Student: The target is Translation elongation factor EFTu-like domain-containing protein.

Target sequence: MAEEQEGQQIGVVSNFFDHVSVAAVKLEGDLKVGDTVRFVGGETDFEQKIESMQIQHDKVEEAKAGDEIGVKVSDKVRKGYKVYKVE

Starting nanobody sequence: EVQLVESGGGLVQPGRSLTLSCAASGFSSGILAATWYRQAPGKQRELVAFIVFEYIAYADSVKGRFTISRDNAKNSIYLQMNSLRPEDTALYYCAALPYPALGDDDDPEYWGQGTQVTVSS

Predicted structure:
């Protein structure tokens, strides 16, 4: 692979809950458990495999554009950071 | 029309237990996150317990003694307080973020009026 690992943008961080290291992400595309995403904003740029995600109070295996999901993240993110699906 | 109403406070002896309840009404899409805060006279307000989605955090001073929970069907949040100490004396109040969230865990959108907990021998 000769290019950057920039995938399709599939969401934007809508909130970050520091006490639990959880990002809320407003999705603009489809996402499934097992997919890898990349969080990008400011000087932050990291990849993370989605091992679990939640809508409201329920774990889900897949989510679609328009959903707001909760995911635990390995690094701090901020509202407005972009989320890419790594292909 | 959004309301959070706390109940369950009171005067108790050290070592006893109390359960606080926070009844939520007027939330059309439900509650995304909820927090129990407390404020003692002359002190800054402090976070006691926080829940968002199914993730939970506690202040170090209450870990192992307090448990936050919620009943989504009743739109209610609870704080079980065991092994109460005099230093737990405070006004306890709940706060909530609706779904979808517009605030964060340090600036909740809706607040209750509070319920007093006094732990004294």

Tutor: All structures and changes in binding here are predictions, not measurements.

Student: Numbering each chain sequentially, the first step changes binder leucine 32 to glutamine, tyrosine 55 to histidine and proline 100 to glycine. Does that improve, impair or maintain binding?

Tutor: It likely maintains predicted binding, so the starting design remains our reference, the best so far. Like the tyrosine, His55 lies against target Val20, Val22 and Lys72. It adds a hydrogen bond to target Gln54, and Gln32 adds one to target Glu68, but binder Glu54 loses its backbone bond to Gln54, perhaps offsetting them.

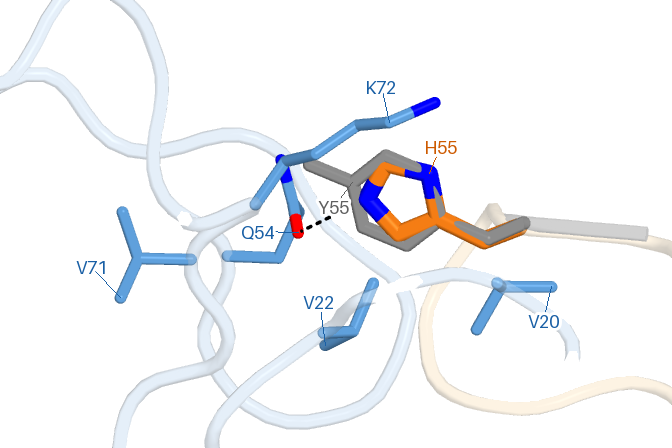
Tyrosine 55 to histidine, with the old side chain gray, the new one orange, and target Val20, Val22, Gln54 and Lys72 blue. The close-ups each come from a single predicted structure, whose polar contacts are dashed; the text goes by what most predictions agree on, which may be fewer bonds.

Student: Is changing isoleucine 31 to tyrosine, valine 52 to leucine and tyrosine 55 to methionine harmful or helpful?

Tutor: Harmful, by prediction. In the reference, Val52 touches target Phe17 and the Ile31 backbone bonds to target His57. Larger side chains might crowd those spots, but the variant has no reliable placement to show it.

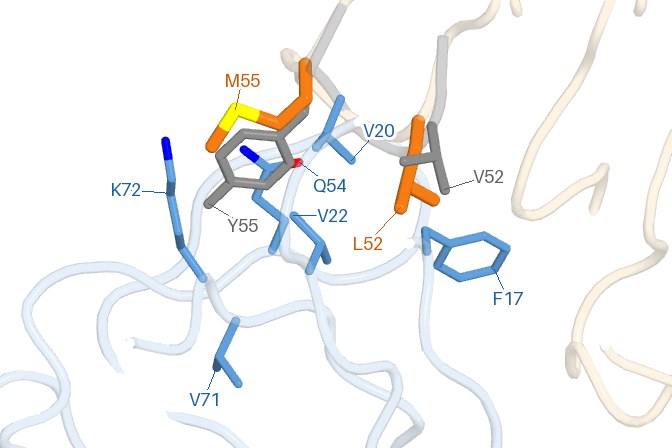
Tyrosine 55 to methionine and valine 52 to leucine, with target Phe17, Val20 and Val22.

Student: Do leucine 32 to aspartate, phenylalanine 53 to tyrosine and tyrosine 55 to aspartate leave binding intact?

Tutor: No, they impair modelled binding. The new arrangement is uncertain, but Leu32 normally covers target Phe17, and Tyr55 target Val20 and Val22. Aspartate, costly to pull from water, probably suits those nonpolar surfaces poorly.

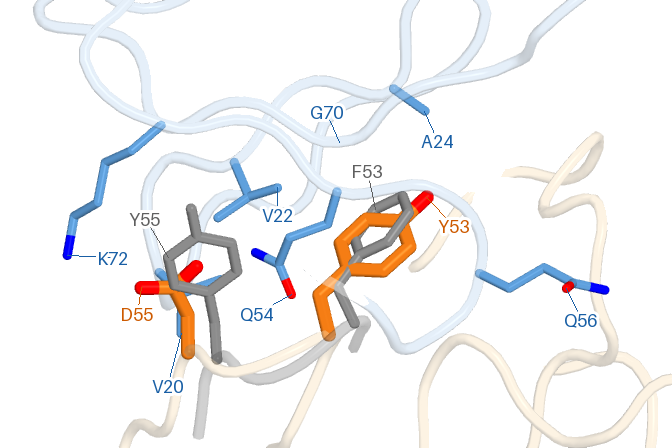
Phenylalanine 53 to tyrosine and tyrosine 55 to aspartate, with target Val20, Val22 and Gln54.

Student: How does affinity compare after serine 29 to glycine, phenylalanine 53 to lysine, tyrosine 55 to valine and aspartate 105 to methionine?

Tutor: It is predicted to fall far short of the reference, with no dependable bound structure. The binder's CDR2 loop loses both rings that meet target Val22, and CDR3 loses the aspartate that bonds to the target backbone at Asp18 and His19. Any of these could matter.

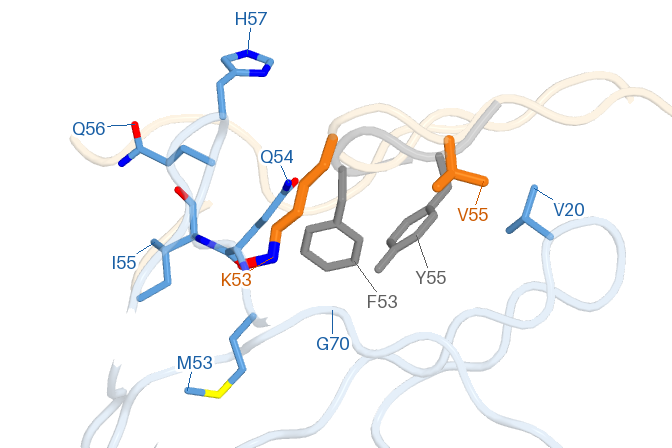
Phenylalanine 53 to lysine and tyrosine 55 to valine, with target Val20, Gln54 and Gln56.

Student: Is the binder improved by serine 29 to leucine, phenylalanine 50 to tyrosine and tyrosine 99 to glutamate?

Tutor: It appears not; computed binding hardly changes. Tyr50 keeps the ring's contacts with target Phe17 and Val20 and adds His19. Position 99 gives up target Gln56 and puts a negative charge near target Glu68, so gains and losses may cancel.

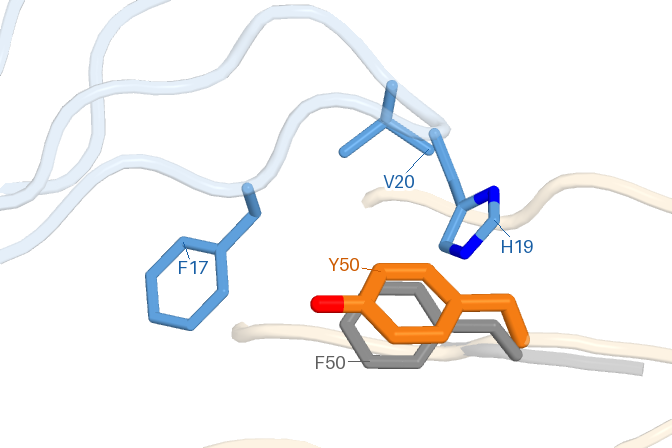
Phenylalanine 50 to tyrosine, with target Phe17, His19 and Val20.

Student: Should phenylalanine 50 to tryptophan, tyrosine 55 to serine, glycine 103 to glutamate and aspartate 104 to asparagine count as a gain of binding?

Tutor: No, a large loss is predicted. With the variant's placement unresolved, I can only infer that tryptophan crowds target Phe17 and Val20, or that serine is too small to cover target Val22 as Tyr55 does.

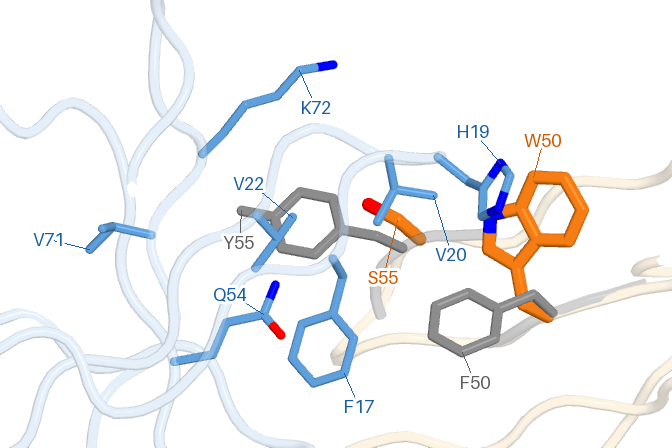
Tyrosine 55 to serine and phenylalanine 50 to tryptophan, with target Phe17, Val20 and Val22.

Student: What is your estimate for serine 29 to glutamate, phenylalanine 53 to leucine and glutamate 54 to arginine?

Tutor: They are expected to impair binding. Binder Phe53 rests among target Val22, Gln54, Gln56, Ile69 and Gly70. Leucine is also hydrophobic but lacks the flat face that may suit this site, though no trustworthy complex confirms that.

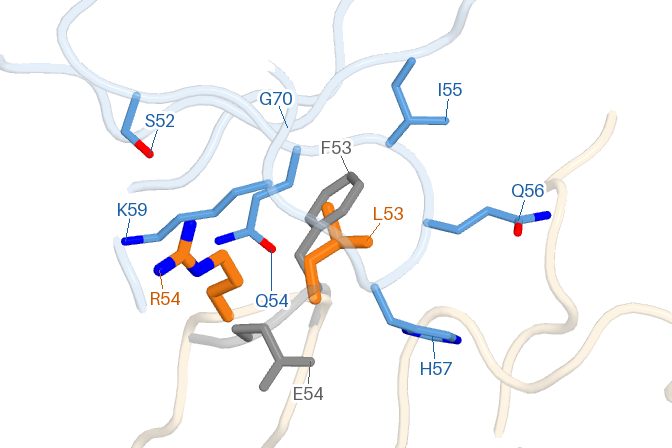
Phenylalanine 53 to leucine and glutamate 54 to arginine, overlaid on the reference pose, with target Gln54, Gln56 and Gly70.

Student: Do serine 29 to tyrosine, phenylalanine 53 to serine and aspartate 104 to alanine help or harm the complex?

Tutor: They harm it in the prediction, and its geometry becomes unclear. Ser29 and Asp104 only graze the target in the reference, so removing the well-packed Phe53 ring is the likeliest cause.

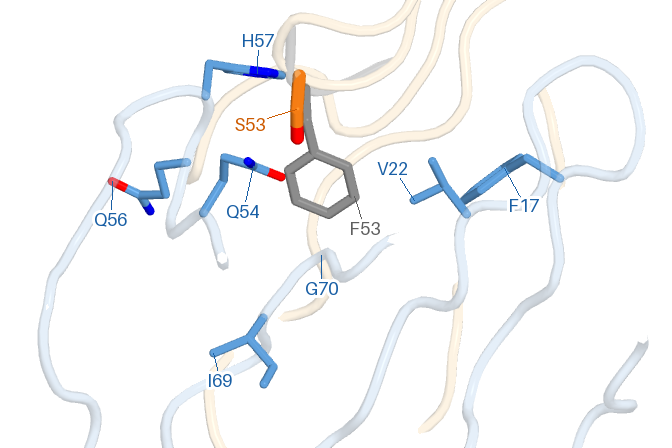
Phenylalanine 53 to serine, with target Val22, Gln54 and Ile69.

Student: Does binding stay intact with isoleucine 31 to threonine, valine 52 to arginine and proline 100 to arginine?

Tutor: No, predicted binding drops sharply. No clear arrangement emerges, but a long, charged arginine may fit badly where compact Val52 meets target Phe17.

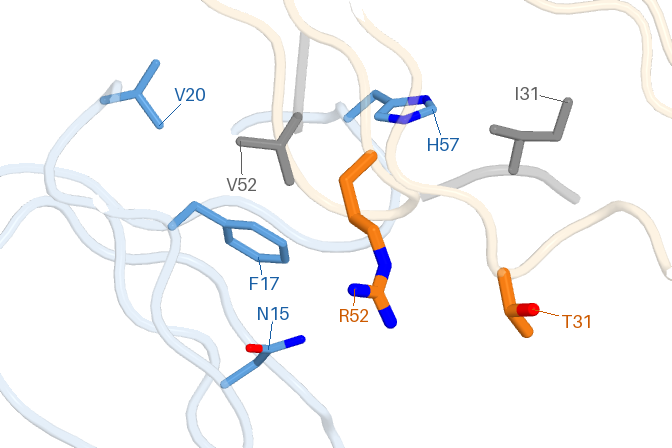
Valine 52 to arginine and isoleucine 31 to threonine, with target Phe17 and His57.

Student: How does a variant with phenylalanine 53 to arginine, glutamate 54 to glycine, tyrosine 99 to phenylalanine and aspartate 104 to threonine compare?

Tutor: Its computed affinity closely matches the reference, which is still the starting design. The binder shifts, and Arg53 trades the ring's packing for a salt bridge to target Asp67 and a backbone hydrogen bond with target Gly70. These may compensate for lost contacts, including binder Tyr55 on target Val20.

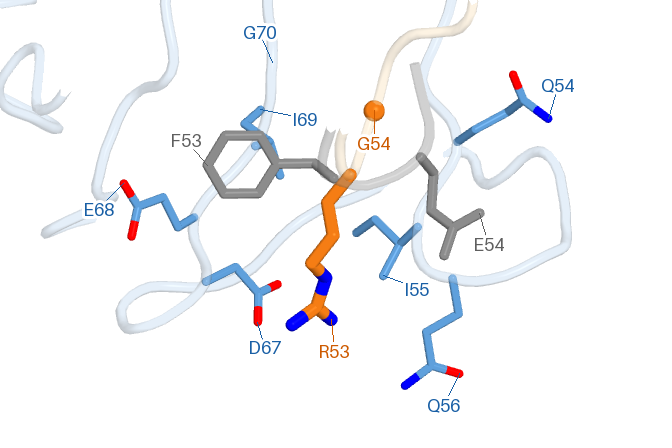
Phenylalanine 53 to arginine and glutamate 54 to glycine, with the old binder overlaid on the new pose beside target Gln54, Asp67 and Gly70.

Student: Do valine 52 to alanine, phenylalanine 53 to tyrosine and tyrosine 99 to phenylalanine improve the binder?

Tutor: It appears so from the prediction, and this becomes the reference. Ala52 still touches target Phe17, now joined by binder Tyr53 and Ala33, while Phe99 reaches target His57 as well as Gln56. A smaller residue at 52 may let its neighbours close around Phe17, although this step isolates no substitution.

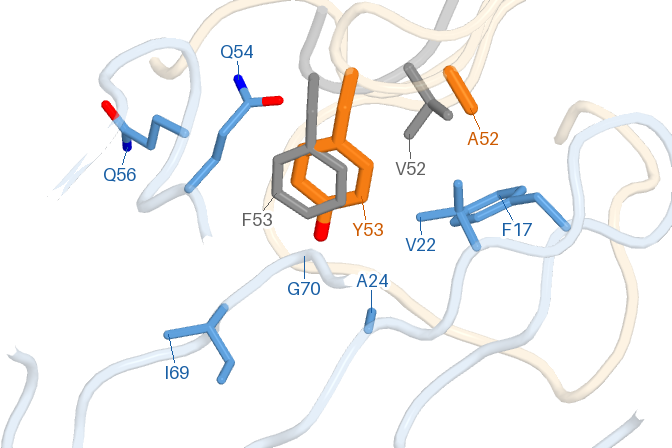
Phenylalanine 53 to tyrosine and valine 52 to alanine, with target Phe17, Val22 and Gln54.

Student: Is binding gained with tyrosine 55 to histidine, phenylalanine 99 to tyrosine, leucine 102 to serine and glycine 103 to alanine?

Tutor: No, the modelled effect is neutral, and the reference stays. His55 again preserves the contacts with target Val20, Val22 and Lys72, suggesting that either ring serves. Tyr99 exchanges contact with target His57 for a hydrogen bond to the target backbone at Glu68.

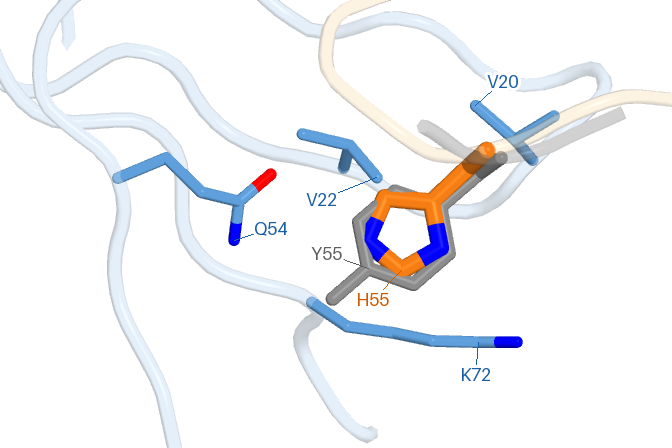
Tyrosine 55 to histidine, with target Val20, Val22 and Lys72.

Student: Would tyrosine 53 to phenylalanine, isoleucine 56 to leucine and aspartate 106 to serine improve, impair or maintain binding?

Tutor: They likely impair it, going by the prediction. Phe53 loses target Phe17 and Gln54 while gaining Ala24 and Ile69, and binder Ile31 and Phe99 let go of target His57. The other substituted positions have little or no target contact, so I suspect the tyrosine hydroxyl helps position the ring.

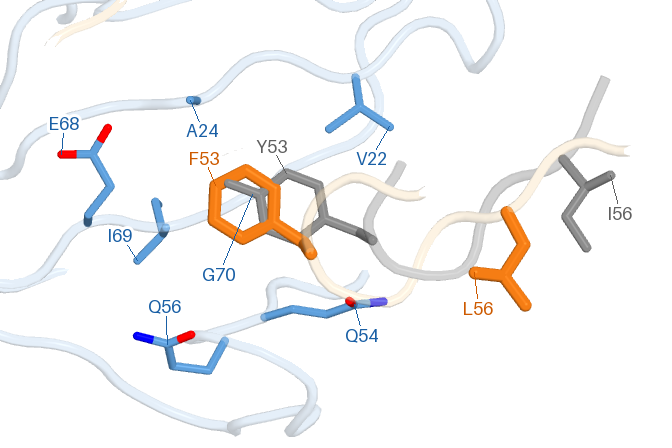
Tyrosine 53 to phenylalanine and isoleucine 56 to leucine, with target Val22, Ala24 and Ile69.

Student: Are leucine 32 to alanine, phenylalanine 50 to serine, leucine 97 to glutamine and proline 100 to arginine harmful or helpful?

Tutor: Helpful, as modelled, and all four enter the reference. Arg100 forms a salt bridge with target Glu68, which proline only brushes, and Gln97 bonds to target Asn15 while retaining Phe17. Ser50 gives up target Phe17 and Val20 but keeps His19, which gains a hydrogen bond from the binder's framework Tyr37. These polar links may outweigh the packing lost at 32 and 50.

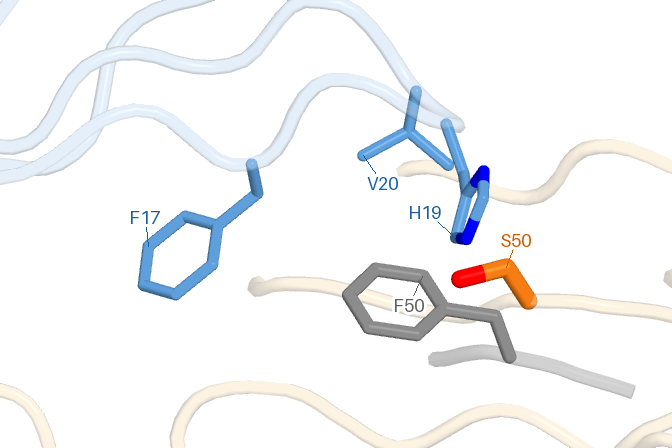
Phenylalanine 50 to serine, with target Phe17, His19 and Val20.

Student: Do isoleucine 31 to aspartate, serine 50 to asparagine and leucine 102 to aspartate leave binding intact?

Tutor: No, computed binding is much weaker. Asn50 still touches target His19, but the bond from binder Tyr37 disappears. Target His57 also loses its bonds to binder position 31 and Arg70. Disturbing both histidine sites could explain the size of the drop.

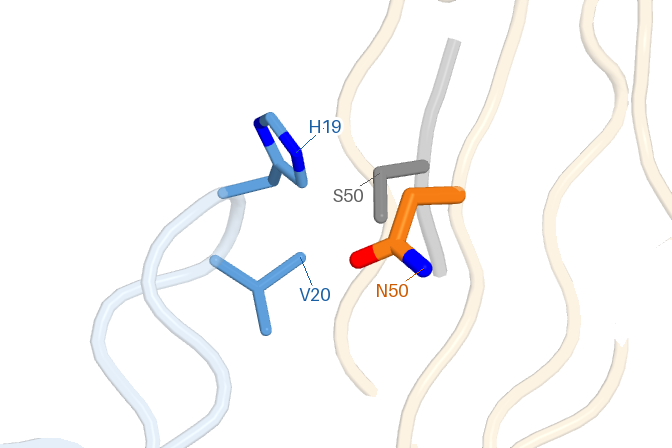
Serine 50 to asparagine, with target His19 and Val20.

Student: Where does affinity stand after serine 29 to phenylalanine, aspartate 107 to asparagine and proline 108 to arginine?

Tutor: This variant is predicted to outperform the reference, and replaces it. Asn107 gives up a salt bridge with target Lys79 but hydrogen-bonds to target Asn15 and the Ser14 backbone. An amide can donate as well as accept hydrogen bonds, which may suit that strand. Phe29 only skims the target and Arg108 makes no lasting contact, though either could act indirectly.

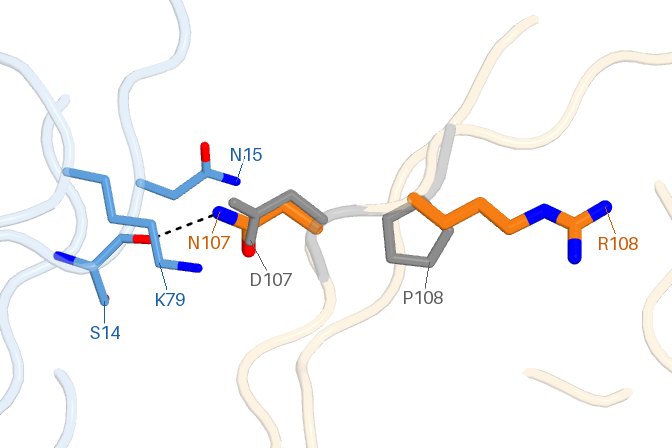
Aspartate 107 to asparagine and proline 108 to arginine, with target Ser14, Asn15 and Lys79.

Student: Is the binder improved by serine 50 to glycine, tyrosine 53 to lysine and alanine 57 to aspartate?

Tutor: It appears not; predicted binding worsens greatly, and the binder has no convincing placement. Flexible, charged lysine probably cannot reproduce the fit of Tyr53 against target Phe17, Val22 and Ile69.

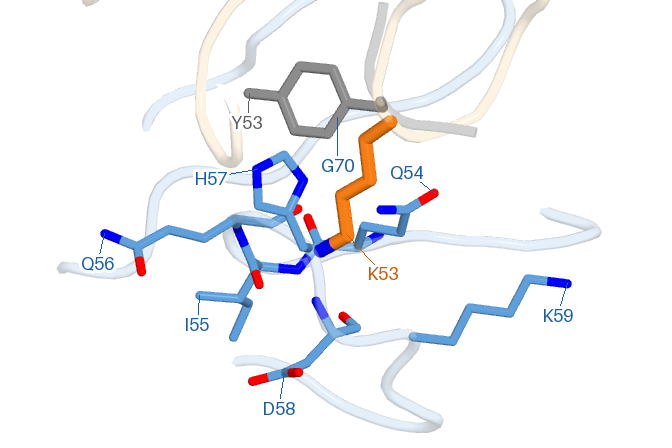
Tyrosine 53 to lysine, overlaid on the reference pose, with target Gln54, Gln56 and Gly70.

Student: Do tyrosine 53 to serine, phenylalanine 99 to asparagine and aspartate 104 to serine make a gain-of-binding variant?

Tutor: No, a heavy loss is expected. Both rings that meet target Gln56 become small polar groups. Lost packing is a plausible cause, but the new structure is too uncertain to read.

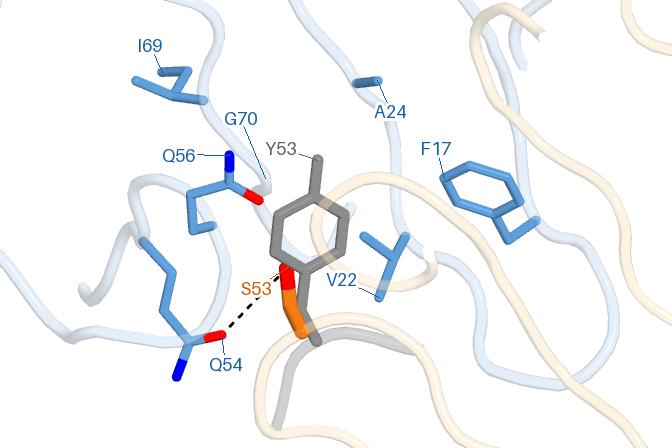
Tyrosine 53 to serine, with target Phe17, Val22 and Gln56.

Student: What effect do you estimate for serine 50 to phenylalanine, isoleucine 56 to threonine and phenylalanine 99 to tyrosine?

Tutor: They are predicted to impair binding severely. Phe50 regains target Phe17 and Val20, and Tyr99 bonds to the target Gln56 backbone. However, binder Thr35 and Tyr37 lose target His19, and Tyr53 loses target Ile69. Both restored residues occur in the starting design, so their value may depend on their neighbours.

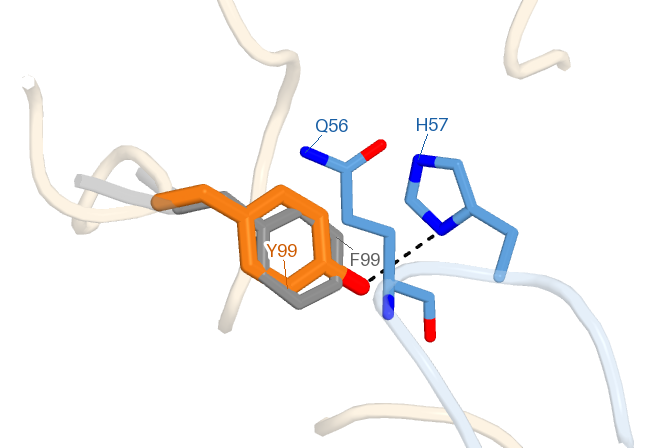
Phenylalanine 99 to tyrosine, with target Gln56 and His57.

Student: Which design is best overall?

Tutor: The reference from the step introducing Phe29, Asn107 and Arg108, which is predicted to bind far better than the start. It also carries Ala52, Tyr53 and Phe99, along with Ala32, Ser50, Gln97 and Arg100.

Its sequence is: EVQLVESGGGLVQPGRSLTLSCAASGFSFGIAAATWYRQAPGKQRELVASIAYEYIAYADSVKGRFTISRDNAKNSIYLQMNSLRPEDTALYYCAAQPFRALGDDDNREYWGQGTQVTVSS

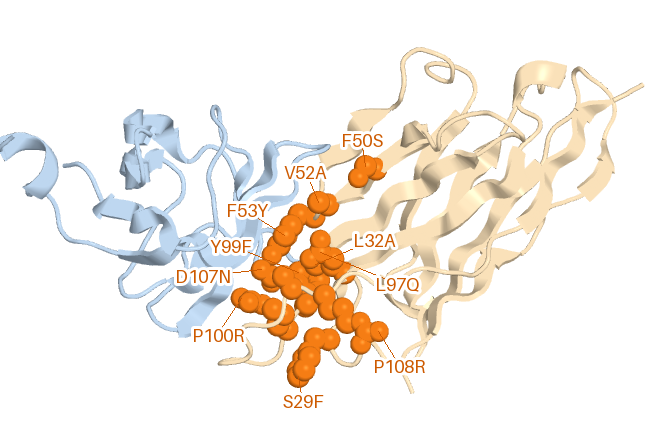
The whole final complex, with the target pale blue, the binder pale orange and side chains that differ from the start as orange spheres.

Student: What does this target want from a binder?

Tutor: The predictions favor an aromatic centre in CDR2: tyrosine at 53 against target Phe17, Val22, Gln54, Gln56, Ile69 and Gly70, and tyrosine or histidine at 55 over target Val20, Val22 and Lys72. Small residues suit the nearby positions, with Ala52 on target Phe17 and Ser50 apparently leaving room for Tyr37 to bond to target His19.

Around that centre, they favor holding target His57 with the binder's Ile31 backbone, Arg70, Asn72 and Phe99. CDR3 supplies polar partners: amides at 97 and 107 for target Asn15, and arginine at 100 for target Glu68.

Because the substitutions come in groups, each preference is an inference. With that caution, the predictions argue against bulk at 52, enlarging Ser50 in the final setting, removing the ring at 55, and placing aspartate on the nonpolar patch. They also favor keeping a ring at 53, since the only variant to hold level without one has arginine there and a shifted pose.